# Lab notebook: a minibinder for an OmpR/PhoB-type domain

A single tyrosine gives this site its character. It sits on the surface of an OmpR/PhoB-type domain-containing protein from Frankiaceae, and four residues on one helix of the starting binder gather around it. Domains of this family typically bind DNA.

Target sequence: MHLDRASWEARADGRRLDLTYLEFEVLDFLVRSPGRVHSRAVLLRDVWGNQGEGGPVPGERSVDVLITRLRNKIGPGRRHEIETVRRVGYRYRPAEAAAQR

Starting binder: EEEEEEEELEELEEEYLEELAIIRAWFDSAVANGASRSRLLFLARLLYRIFRYDVRRLMRRFPRRNRRRAYYRLRRAFRRLRRFIRRNIRRRRR

Predicted complex (target, then binder):
Amino acid sequence: MHLDRASWEARADGRRLDLTYLEFEVLDFLVRSPGRVHSRAVLLRDVWGNQGEGGPVPGERSVDVLITRLRNKIGPGRRHEIETVRRVGYRYRPAEAAAQR
Amino acid sequence: EEEEEEEELEELEEEYLEELAIIRAWFDSAVANGASRSRLLFLARLLYRIFRYDVRRLMRRFPRRNRRRAYYRLRRAFRRLRRFIRRNIRRRRR
């Protein structure tokens, strides 16, 4: 996966991904921190700046919707590179890194 | 052919409106939880980023078609939500 913030472009396998803004931001964040698990609250805060004011972080379900849309756009060859870590959150594991395990 | 392009345009608009709905939900929750004025202003800035990004997305995907109607729909939805957010910020009087 290749992302360019200057042009707001994301590419997989040589093709442009047609991402929305929120999808682009979460993909860029995940790709830049491969292997690291991020909770939904962390993604809301650190990707989109959506913070709780001492209470529950609003919009955690929107993270799931956005990840699902993003996986579908990445396509079947790469969608598993965005992993759900049950009860914890999400992480990016490129196929090359997975093969090294 | 013309039907496929219309479907693609409708899909782009739907995704955009869904993201505006996400911002609206975050804003409503922030207000209910007593979020600071600066937090609400941040959401207004985020909305603007979504609008600019999706206008660019529209221009990139449909370079040869008359896309003015779609642009005005994106702009109208953006302006309606921005106005709503700004009114709520002003009502806080701080």

The tyrosine is the target's Tyr21. Around it lie greasy side chains (Trp8, Leu22, Trp48, Leu66), acids (Asp18, Glu23, Glu53) and bases (Arg16, Arg69, Lys73). The binder, a 94-residue minibinder, meets them with helices 1 and 2. Every structure and binding effect here is a computed prediction; none has been measured. Each round applies its mutations to the baseline, the best design so far, which changes only when a variant is predicted to be better.

## 1. Glu15, Glu19, Ala35, Arg61

The mutations are arginine in place of Glu15, methionine in place of Glu19, isoleucine in place of Ala35 and isoleucine in place of Arg61. On the binder's helix 1, Glu15 forms salt bridges with target Arg69 and Lys73, while Glu19 hydrogen-bonds to Thr20 and to the backbone of Leu22. Ala35, in the loop, touches Glu53, and Arg61, on helix 2, pairs with Asp18.

With these four mutations introduced, the binder's predicted affinity for the target falls sharply. The baseline stays. The model settles on no reliable pose, so new contacts cannot be read. One likely factor is charge: arginine at 15 would face two target bases.

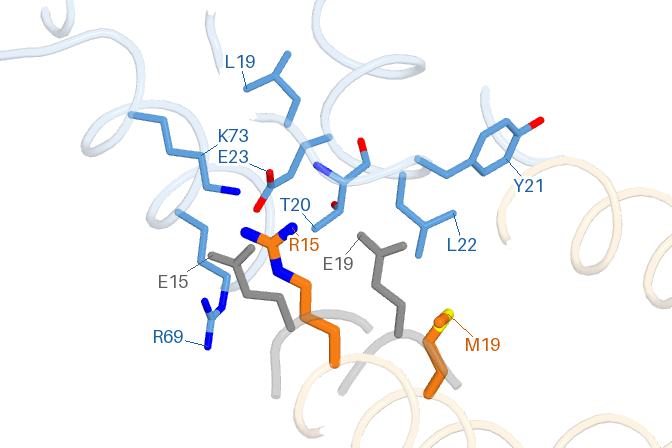
Arginine in place of Glu15 and methionine in place of Glu19 (old side chains gray, new ones orange), laid onto the earlier design's pose near target residues Thr20, Leu22, Arg69 and Lys73 (blue). In every panel, a dashed line is a polar contact in that particular model; the description keeps to bonds found in a majority of the models.

## 2. Glu18, Ala35, Arg49, Arg60

This round puts proline in place of Glu18, arginine in place of Ala35, tyrosine in place of Arg49 and methionine in place of Arg60. Glu18 forms a salt bridge with the target's Arg69, Ala35 rests on Glu53, Arg49 lies against Tyr21, and Arg60 lies along Arg16 despite their like charges.

With the set in place, the target is predicted to be engaged far worse than by the running best, which is kept. Again the binding pose is too uncertain to interpret. Proline commonly disrupts a helix, and position 18 is inside one, so that is a plausible contributor.

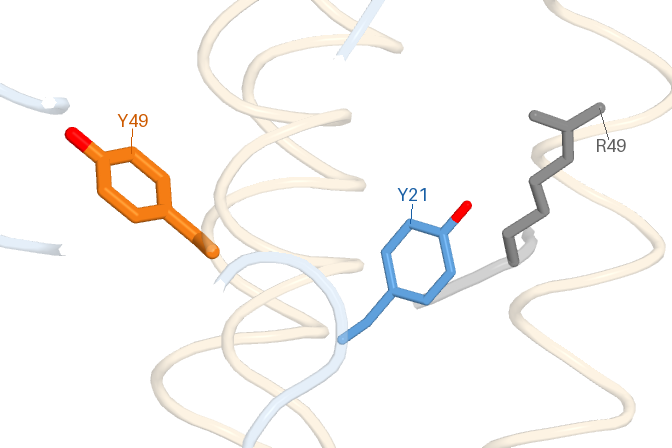
Tyrosine in place of the binder's Arg49, laid onto the earlier design's pose beside target Tyr21.

## 3. Glu19, Tyr53, Arg61

The mutations are alanine in place of Glu19, valine in place of Tyr53 and isoleucine in place of Arg61. Tyr53, on helix 2, has the widest reach of the three: it touches target Trp8, Leu19, Thr20, Tyr21 and Phe24, and hydrogen-bonds to the backbone of Leu19. Glu19 holds Thr20 and Leu22; Arg61 holds Asp18.

If the binder is edited this way, it is predicted to bind the target much less strongly. The baseline is unchanged, and no trustworthy pose emerges. Valine is smaller than tyrosine and has no polar group to replace that hydrogen bond, which may be part of the loss.

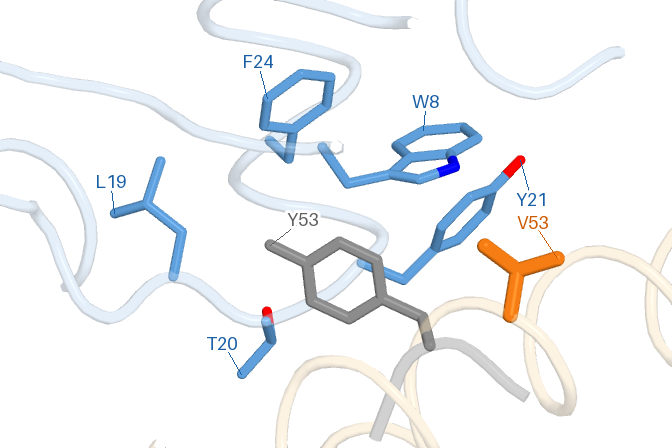
Valine in place of the binder's Tyr53, laid onto the earlier design's pose among target residues Trp8, Leu19, Thr20, Tyr21 and Phe24.

## 4. Glu18, Ile22, Arg39, Leu46

Here methionine replaces Glu18, valine replaces Ile22, and alanine replaces both Arg39 and Leu46. Glu18 pairs with target Arg69; Ile22 sits on Leu22, Ser62 and Leu66; Arg39 hydrogen-bonds to the backbone of Gly49; Leu46 covers Tyr21.

With these mutations introduced, predicted affinity drops a long way, and the baseline carries on. Met18 now touches target Val65, Val22 no longer reaches Leu66, and neither new alanine keeps a steady contact. The smaller, uncharged side chains probably leave several anchors empty, though the round cannot say which matters most.

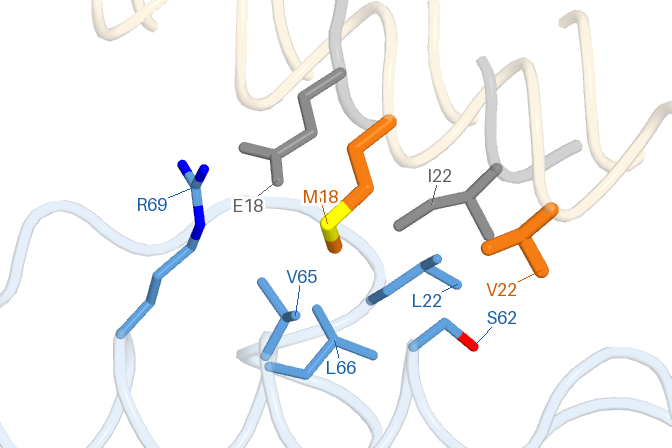
Methionine in place of Glu18 and valine in place of Ile22 on the binder, near target residues Leu22, Ser62, Val65, Leu66 and Arg69.

## 5. Ile22, Arg39, Arg61

The mutations are methionine in place of Ile22, glutamate in place of Arg39 and lysine in place of Arg61. Their starting contacts are those already described: the Leu22, Ser62 and Leu66 patch, the backbone of Gly49, and Asp18.

With this trio in place, the target is predicted to be engaged about as well as by the running best, so nothing is carried forward. Met22 touches Ser62, Val65 and Leu66; Glu39 hydrogen-bonds to the backbone of Gly52 instead; Lys61 keeps its salt bridge with Asp18. That last contact likely survives because lysine is also positively charged.

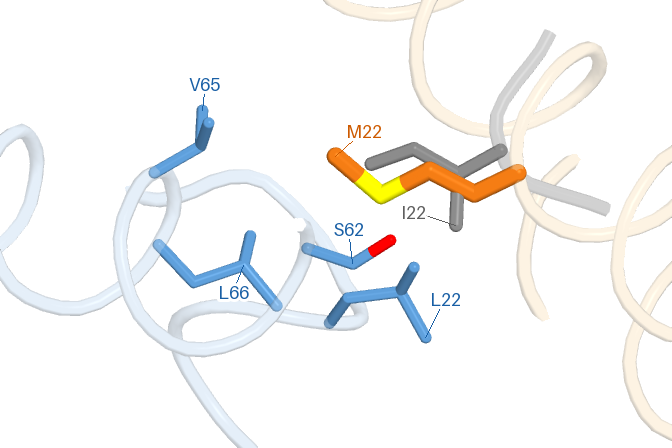
Methionine in place of the binder's Ile22, near target residues Leu22, Ser62, Val65 and Leu66.

## 6. Glu18, Tyr53, Phe78

Aspartate goes in place of Glu18, histidine in place of Tyr53 and tyrosine in place of Phe78. Glu18 pairs with target Arg69, Tyr53 spans the Trp8 to Phe24 surface, and Phe78, on helix 3, has no steady target contact.

If edited this way, the binder is predicted to bind about as strongly as before; the baseline stays. Asp18 keeps the salt bridge with Arg69. His53 still touches Trp8, Thr20 and Tyr21 and still hydrogen-bonds to the backbone of Leu19, plausibly because histidine, too, is both aromatic and polar.

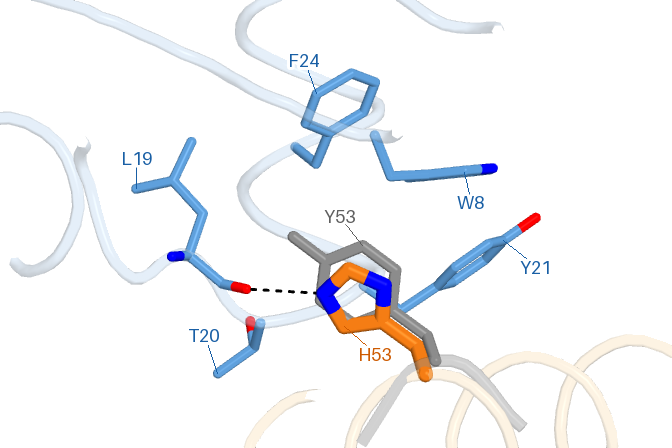
Histidine in place of the binder's Tyr53, among target residues Trp8, Leu19, Thr20, Tyr21 and Phe24.

## 7. Glu15, Glu19, Arg57

This round has aspartate in place of Glu15 and tyrosine in place of both Glu19 and Arg57. Glu15 bridges to target Arg69 and Lys73, Glu19 holds Thr20 and Leu22, and Arg57 forms a salt bridge with Asp18 while touching Leu19.

With the three mutations introduced, predicted affinity falls heavily, and the baseline is retained. The whole pose shifts. Asp15 keeps Arg69 but loses Lys73, Tyr19 moves to Leu22 and Trp48, and Tyr57 touches Asp18 without a salt bridge. Losing the positive charge at 57 may contribute.

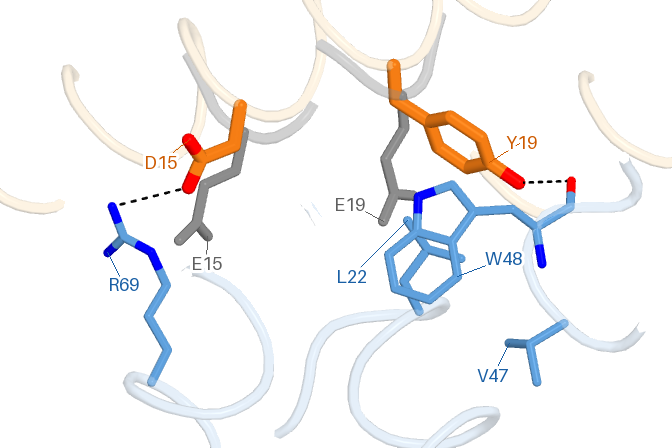
Aspartate in place of Glu15 and tyrosine in place of Glu19, with the old binder laid onto the new pose near target residues Leu22, Val47, Trp48 and Arg69.

## 8. Glu18, Glu19, Ala35, Arg39

Tyrosine replaces both Glu18 and Glu19, asparagine replaces Ala35 and glutamine replaces Arg39. The old side chains meet, in turn, target Arg69, the Thr20 and Leu22 stretch, Glu53, and the backbone of Gly49.

With all four in place, the target is predicted to be engaged much worse than by the running best, which remains. The model finds no dependable pose. Two neighboring acids vanish next to a basic patch, a likely though unproven cause.

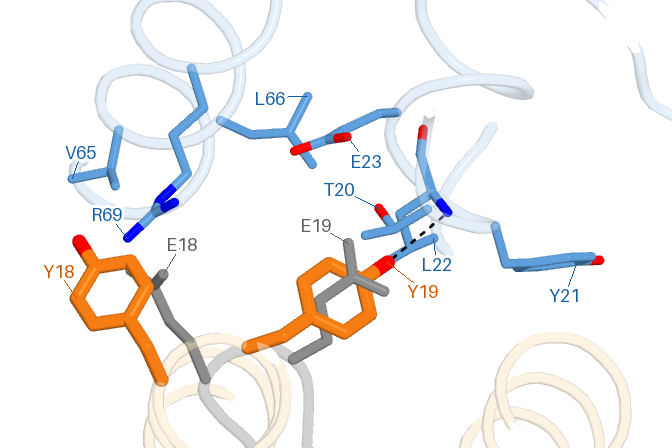
Tyrosine in place of both Glu18 and Glu19 on the binder, near target residues Thr20, Leu22, Glu23, Val65 and Arg69.

## 9. Glu1, Glu18, Ser29

The mutations are serine in place of Glu1, aspartate in place of Glu18 and alanine in place of Ser29. Glu1 has no steady target contact, Glu18 pairs with Arg69, and Ser29 rests on the target's Pro58.

If the binder carries these changes, it is predicted to bind the target more strongly. All three are carried forward into a new baseline. Asp18 keeps its salt bridge and also lies against Arg69, Ala29 stays on Pro58, and Ser1 touches nothing steadily. So little changes that the contacts do not explain the gain or show which mutation brings it.

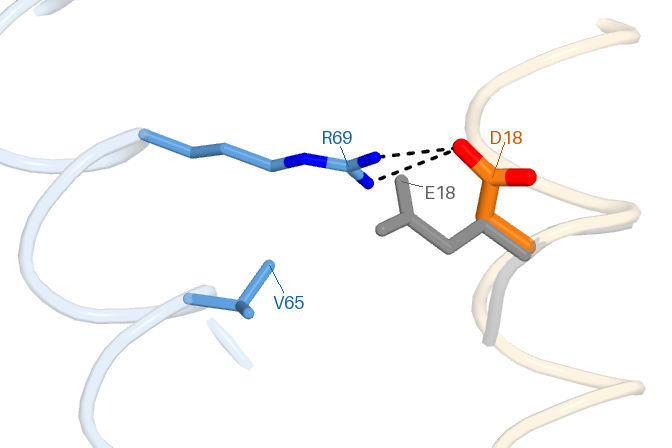
Aspartate in place of the binder's Glu18, near target residues Val65 and Arg69.

## 10. Glu10, Tyr53, Asp54, Arg61

Alanine goes in place of Glu10, histidine in place of Tyr53, threonine in place of Asp54 and lysine in place of Arg61. Glu10 makes no steady contact and Asp54 only grazes target Thr20 and Tyr21; Tyr53 and Arg61 hold their familiar places.

With this set introduced, predicted affinity holds roughly steady, and the baseline is not replaced. His53 keeps Trp8, Thr20, Tyr21 and the backbone of Leu19, and Lys61 keeps Asp18. Thr54 loses its faint touch. The two main contacts are probably preserved because each replacement resembles what it replaces.

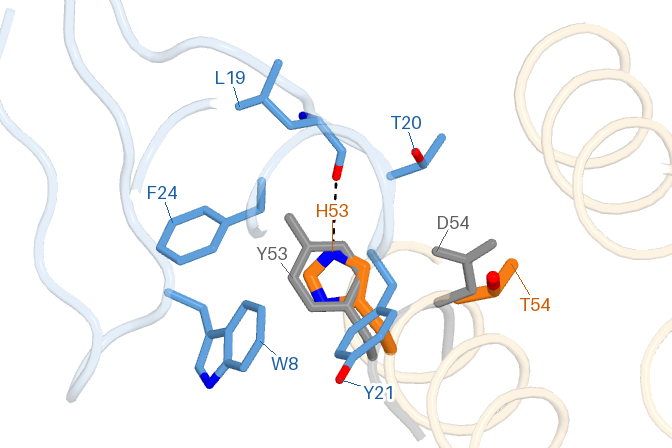
Histidine in place of Tyr53 and threonine in place of Asp54 on the binder, near target residues Trp8, Leu19, Thr20 and Tyr21.

## 11. Ala35, Arg39, Leu46

The mutations are asparagine in place of Ala35, methionine in place of Arg39 and glycine in place of Leu46. Ala35 touches target Glu53, Arg39 reaches Gln51 and the backbone of Gly49, and Leu46 covers Tyr21.

With the trio in place, the target is predicted to be engaged far worse than by the running best. The baseline holds. Asn35 only skims Gly54, Gly55 and Pro56, Met39 grazes Asn50, and Gly46 has just a trace of contact with Trp48. Glycine has no side chain to cover Tyr21, which may account for some of the loss.

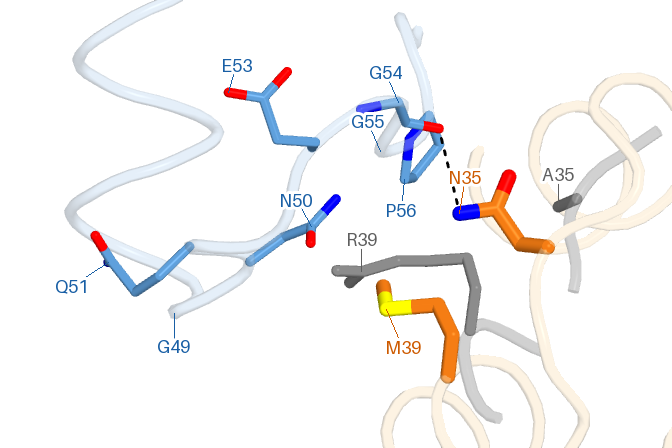
Asparagine in place of Ala35 and methionine in place of Arg39 on the binder, near target residues Gly49, Asn50, Gln51, Glu53 and Gly54.

## 12. Ile22, Leu46, Tyr53, Arg56

Leucine goes in place of Ile22, phenylalanine in place of Leu46, and histidine in place of both Tyr53 and Arg56. Ile22 touches target Leu22 and Leu66, Leu46 touches Tyr21, Tyr53 spans its usual patch, and Arg56 lies on Trp8.

If edited in this way, the binder is predicted to bind more strongly, and all four mutations join the baseline. Phe46 now touches both Tyr21 and Trp48, His53 keeps most of its old contacts, Leu22 sits on Ser62, and His56 lets go of Trp8. The larger aromatic ring at 46 is a plausible help, but the round does not isolate it.

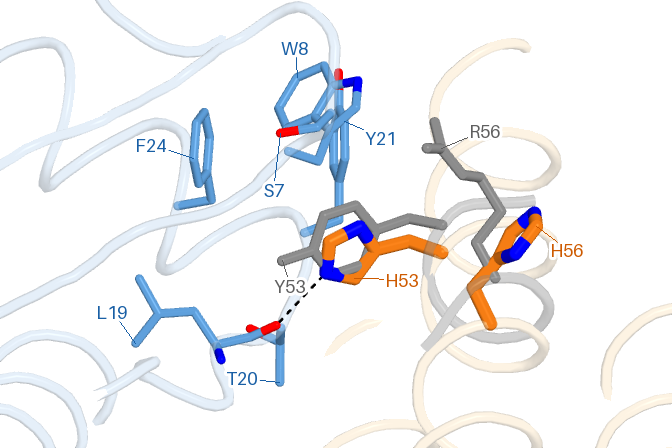
Histidine in place of both Tyr53 and Arg56 on the binder, near target residues Trp8, Leu19, Thr20 and Tyr21.

## 13. Leu22, Asn33, Arg49, Asp54

The mutations are tyrosine in place of Leu22, histidine in place of Asn33, lysine in place of Arg49 and asparagine in place of Asp54. Leu22 touches target Ser62, Asn33 hydrogen-bonds to the backbone of Gly52 and touches Glu53, Arg49 hydrogen-bonds to Tyr21, and Asp54 has only faint contact.

With these introduced, predicted affinity falls sharply, so the baseline stays. Tyr22 touches Leu22 and Ser62, His33 shifts to Gly54 and Gly55, and Lys49 still lies on Tyr21 but without the hydrogen bond. Two hydrogen bonds are gone, yet the contacts do not clearly explain so large a drop.

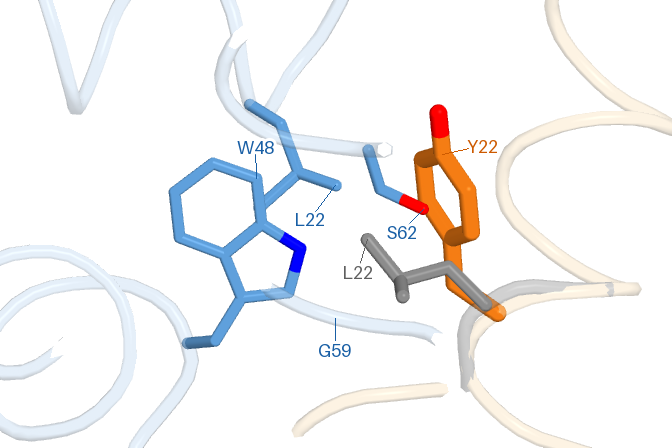
Tyrosine in place of the binder's Leu22, near target residues Leu22, Trp48, Gly59 and Ser62.

## 14. Glu14, Glu15, Leu22, Phe42

Here methionine replaces Glu14, aspartate replaces Glu15, lysine replaces Leu22 and isoleucine replaces Phe42. Glu14 just brushes target Arg69, Glu15 pairs with Lys73 and touches Thr20 and Arg69, Leu22 sits on Ser62, and Phe42 lies on Gly49.

With the four in place, the target is predicted to be engaged far worse than by the running best, which is kept. No pose is clear enough to read. Lysine at 22 would bring a charge to a largely greasy area, a possible part of the problem.

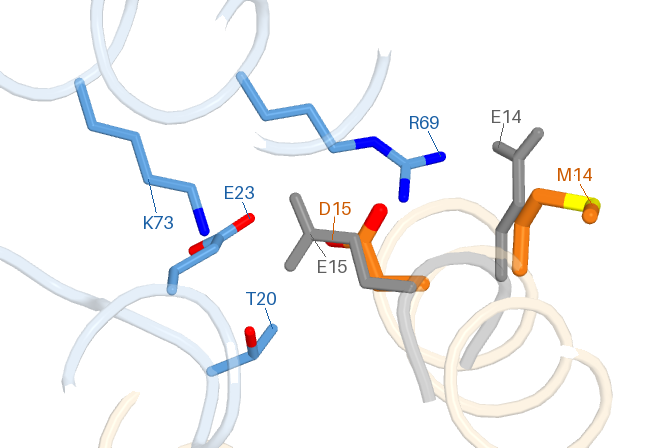
Methionine in place of Glu14 and aspartate in place of Glu15, laid onto the earlier design's pose near target residues Thr20, Glu23, Arg69 and Lys73.

## 15. Leu22, Arg57, Arg60, Arg61

Isoleucine goes in place of Leu22, phenylalanine in place of Arg57, and lysine in place of both Arg60 and Arg61. In the baseline, all three arginines form salt bridges with the target's Asp18.

If edited this way, the binder is predicted to bind much less strongly, and the baseline is unchanged. Ile22 touches Ser62 and Leu66, Phe57 touches Asp18 without a charge, Lys60 has no steady contact, and Lys61 moves to Arg16. All three salt bridges to Asp18 are lost, the likeliest reason for the fall.

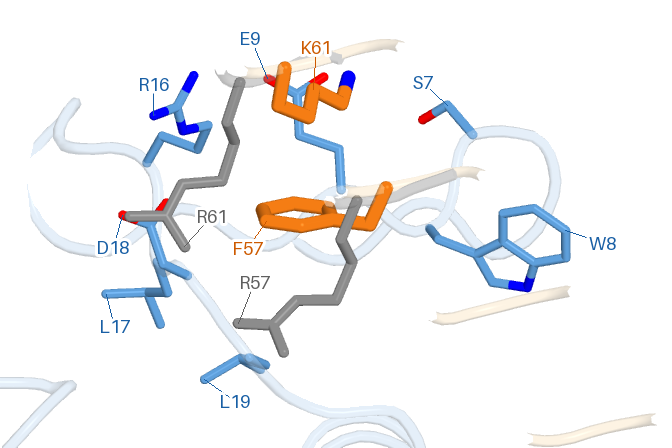
Phenylalanine in place of Arg57 and lysine in place of Arg61, with the old binder laid onto the new pose near target residues Trp8, Arg16, Asp18 and Leu19.

## 16. Glu14, Ala25, Arg39, Phe46

The mutations are arginine in place of Glu14, serine in place of Ala25, glutamate in place of Arg39 and leucine in place of Phe46. Glu14 and Ala25 touch the target only lightly. Arg39 now forms a salt bridge with Glu53 as well as holding the backbone of Gly49, and Phe46 covers Tyr21 and Trp48.

With this set introduced, predicted affinity drops steeply; the baseline remains. Glu39 merely grazes Gln51 and Glu53, and Leu46 keeps Tyr21 but not Trp48. Glutamate cannot form a salt bridge with another acid, a probable contributor.

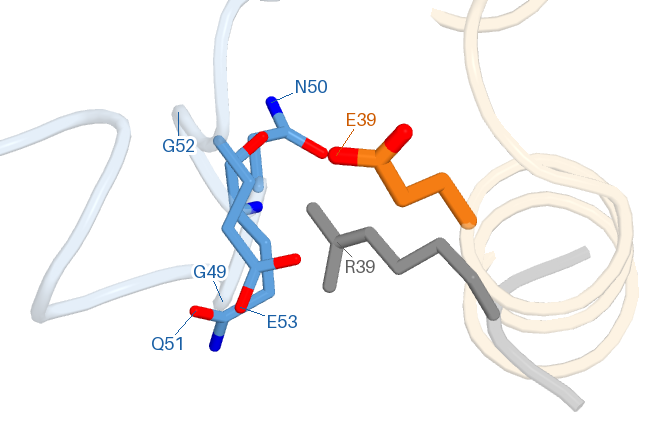
Glutamate in place of the binder's Arg39, near target residues Gly49, Asn50, Gln51, Gly52 and Glu53.

## 17. Leu22, His53, Arg57

Glutamine goes in place of Leu22, valine in place of His53 and asparagine in place of Arg57. Leu22 rests on target Ser62, His53 touches Trp8, Thr20 and Tyr21 and hydrogen-bonds to the backbone of Leu19, and Arg57 pairs with Asp18.

With the three in place, the target is predicted to be engaged worse than by the running best, a plain loss rather than a drastic one. The baseline stands. Gln22 has only light contacts, Val53 keeps Trp8 and Tyr21 but not the hydrogen bond, and Asn57 barely meets Ser7, Trp8 and Leu19. Uncharged asparagine cannot replace the salt bridge to Asp18, which probably matters.

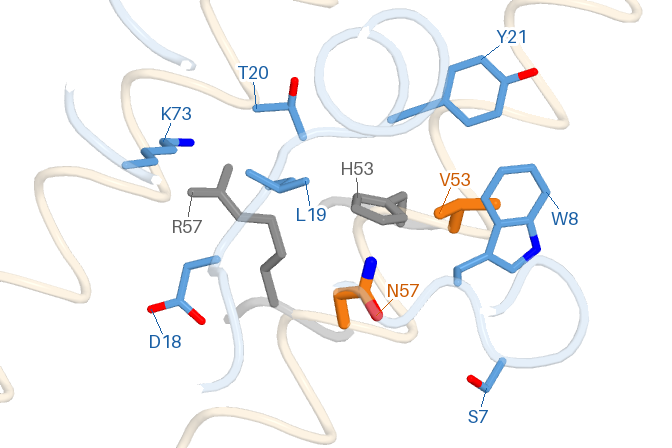
Valine in place of His53 and asparagine in place of Arg57 on the binder, near target residues Trp8, Asp18, Leu19, Thr20 and Tyr21.

## The best design

The baseline from round 12 is the overall best, with a confidently modelled interface and predicted binding far stronger than the start's. It carries Ser1, Asp18, Leu22, Ala29, Phe46, His53 and His56.

Final binder: SEEEEEEELEELEEEYLDELALIRAWFDAAVANGASRSRLLFLARFLYRIFRHDVHRLMRRFPRRNRRRAYYRLRRAFRRLRRFIRRNIRRRRR

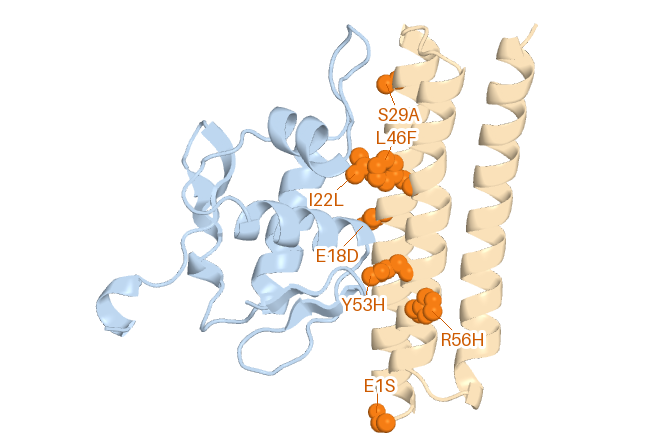
The whole final complex, with the target in pale blue, the binder in pale orange and the side chains that differ from the start as orange spheres.

## What this target wants from a binder

The predictions favor acids on helix 1 facing the target's Arg69 and Lys73. Glutamate is the safest choice at 15 and 19, since every set that changes either one falls far behind. At 18, aspartate serves at least as well as glutamate, while proline, methionine and tyrosine appear only in losing sets.

On helix 2, they favor positive charge near Asp18. Arginine at 57 is never replaced without a loss. Lysine at 61 is tolerated twice, but not when 57 and 60 change too. Arginine also looks best at 39, near Glu53, although glutamate there once breaks even.

Around Tyr21, the favored side chains are broad: phenylalanine at 46, arginine at 49, and tyrosine or histidine at 53. Alanine or glycine at 46 and valine at 53 are best avoided. Position 22 suits leucine, with isoleucine or methionine workable in some settings; lysine and glutamine appear only in losing sets. Small alanine suits 29, against Pro58, and 35, near Glu53, where larger replacements always accompany a loss.

Because mutations always arrive together, these are leanings for each position, not proven single effects.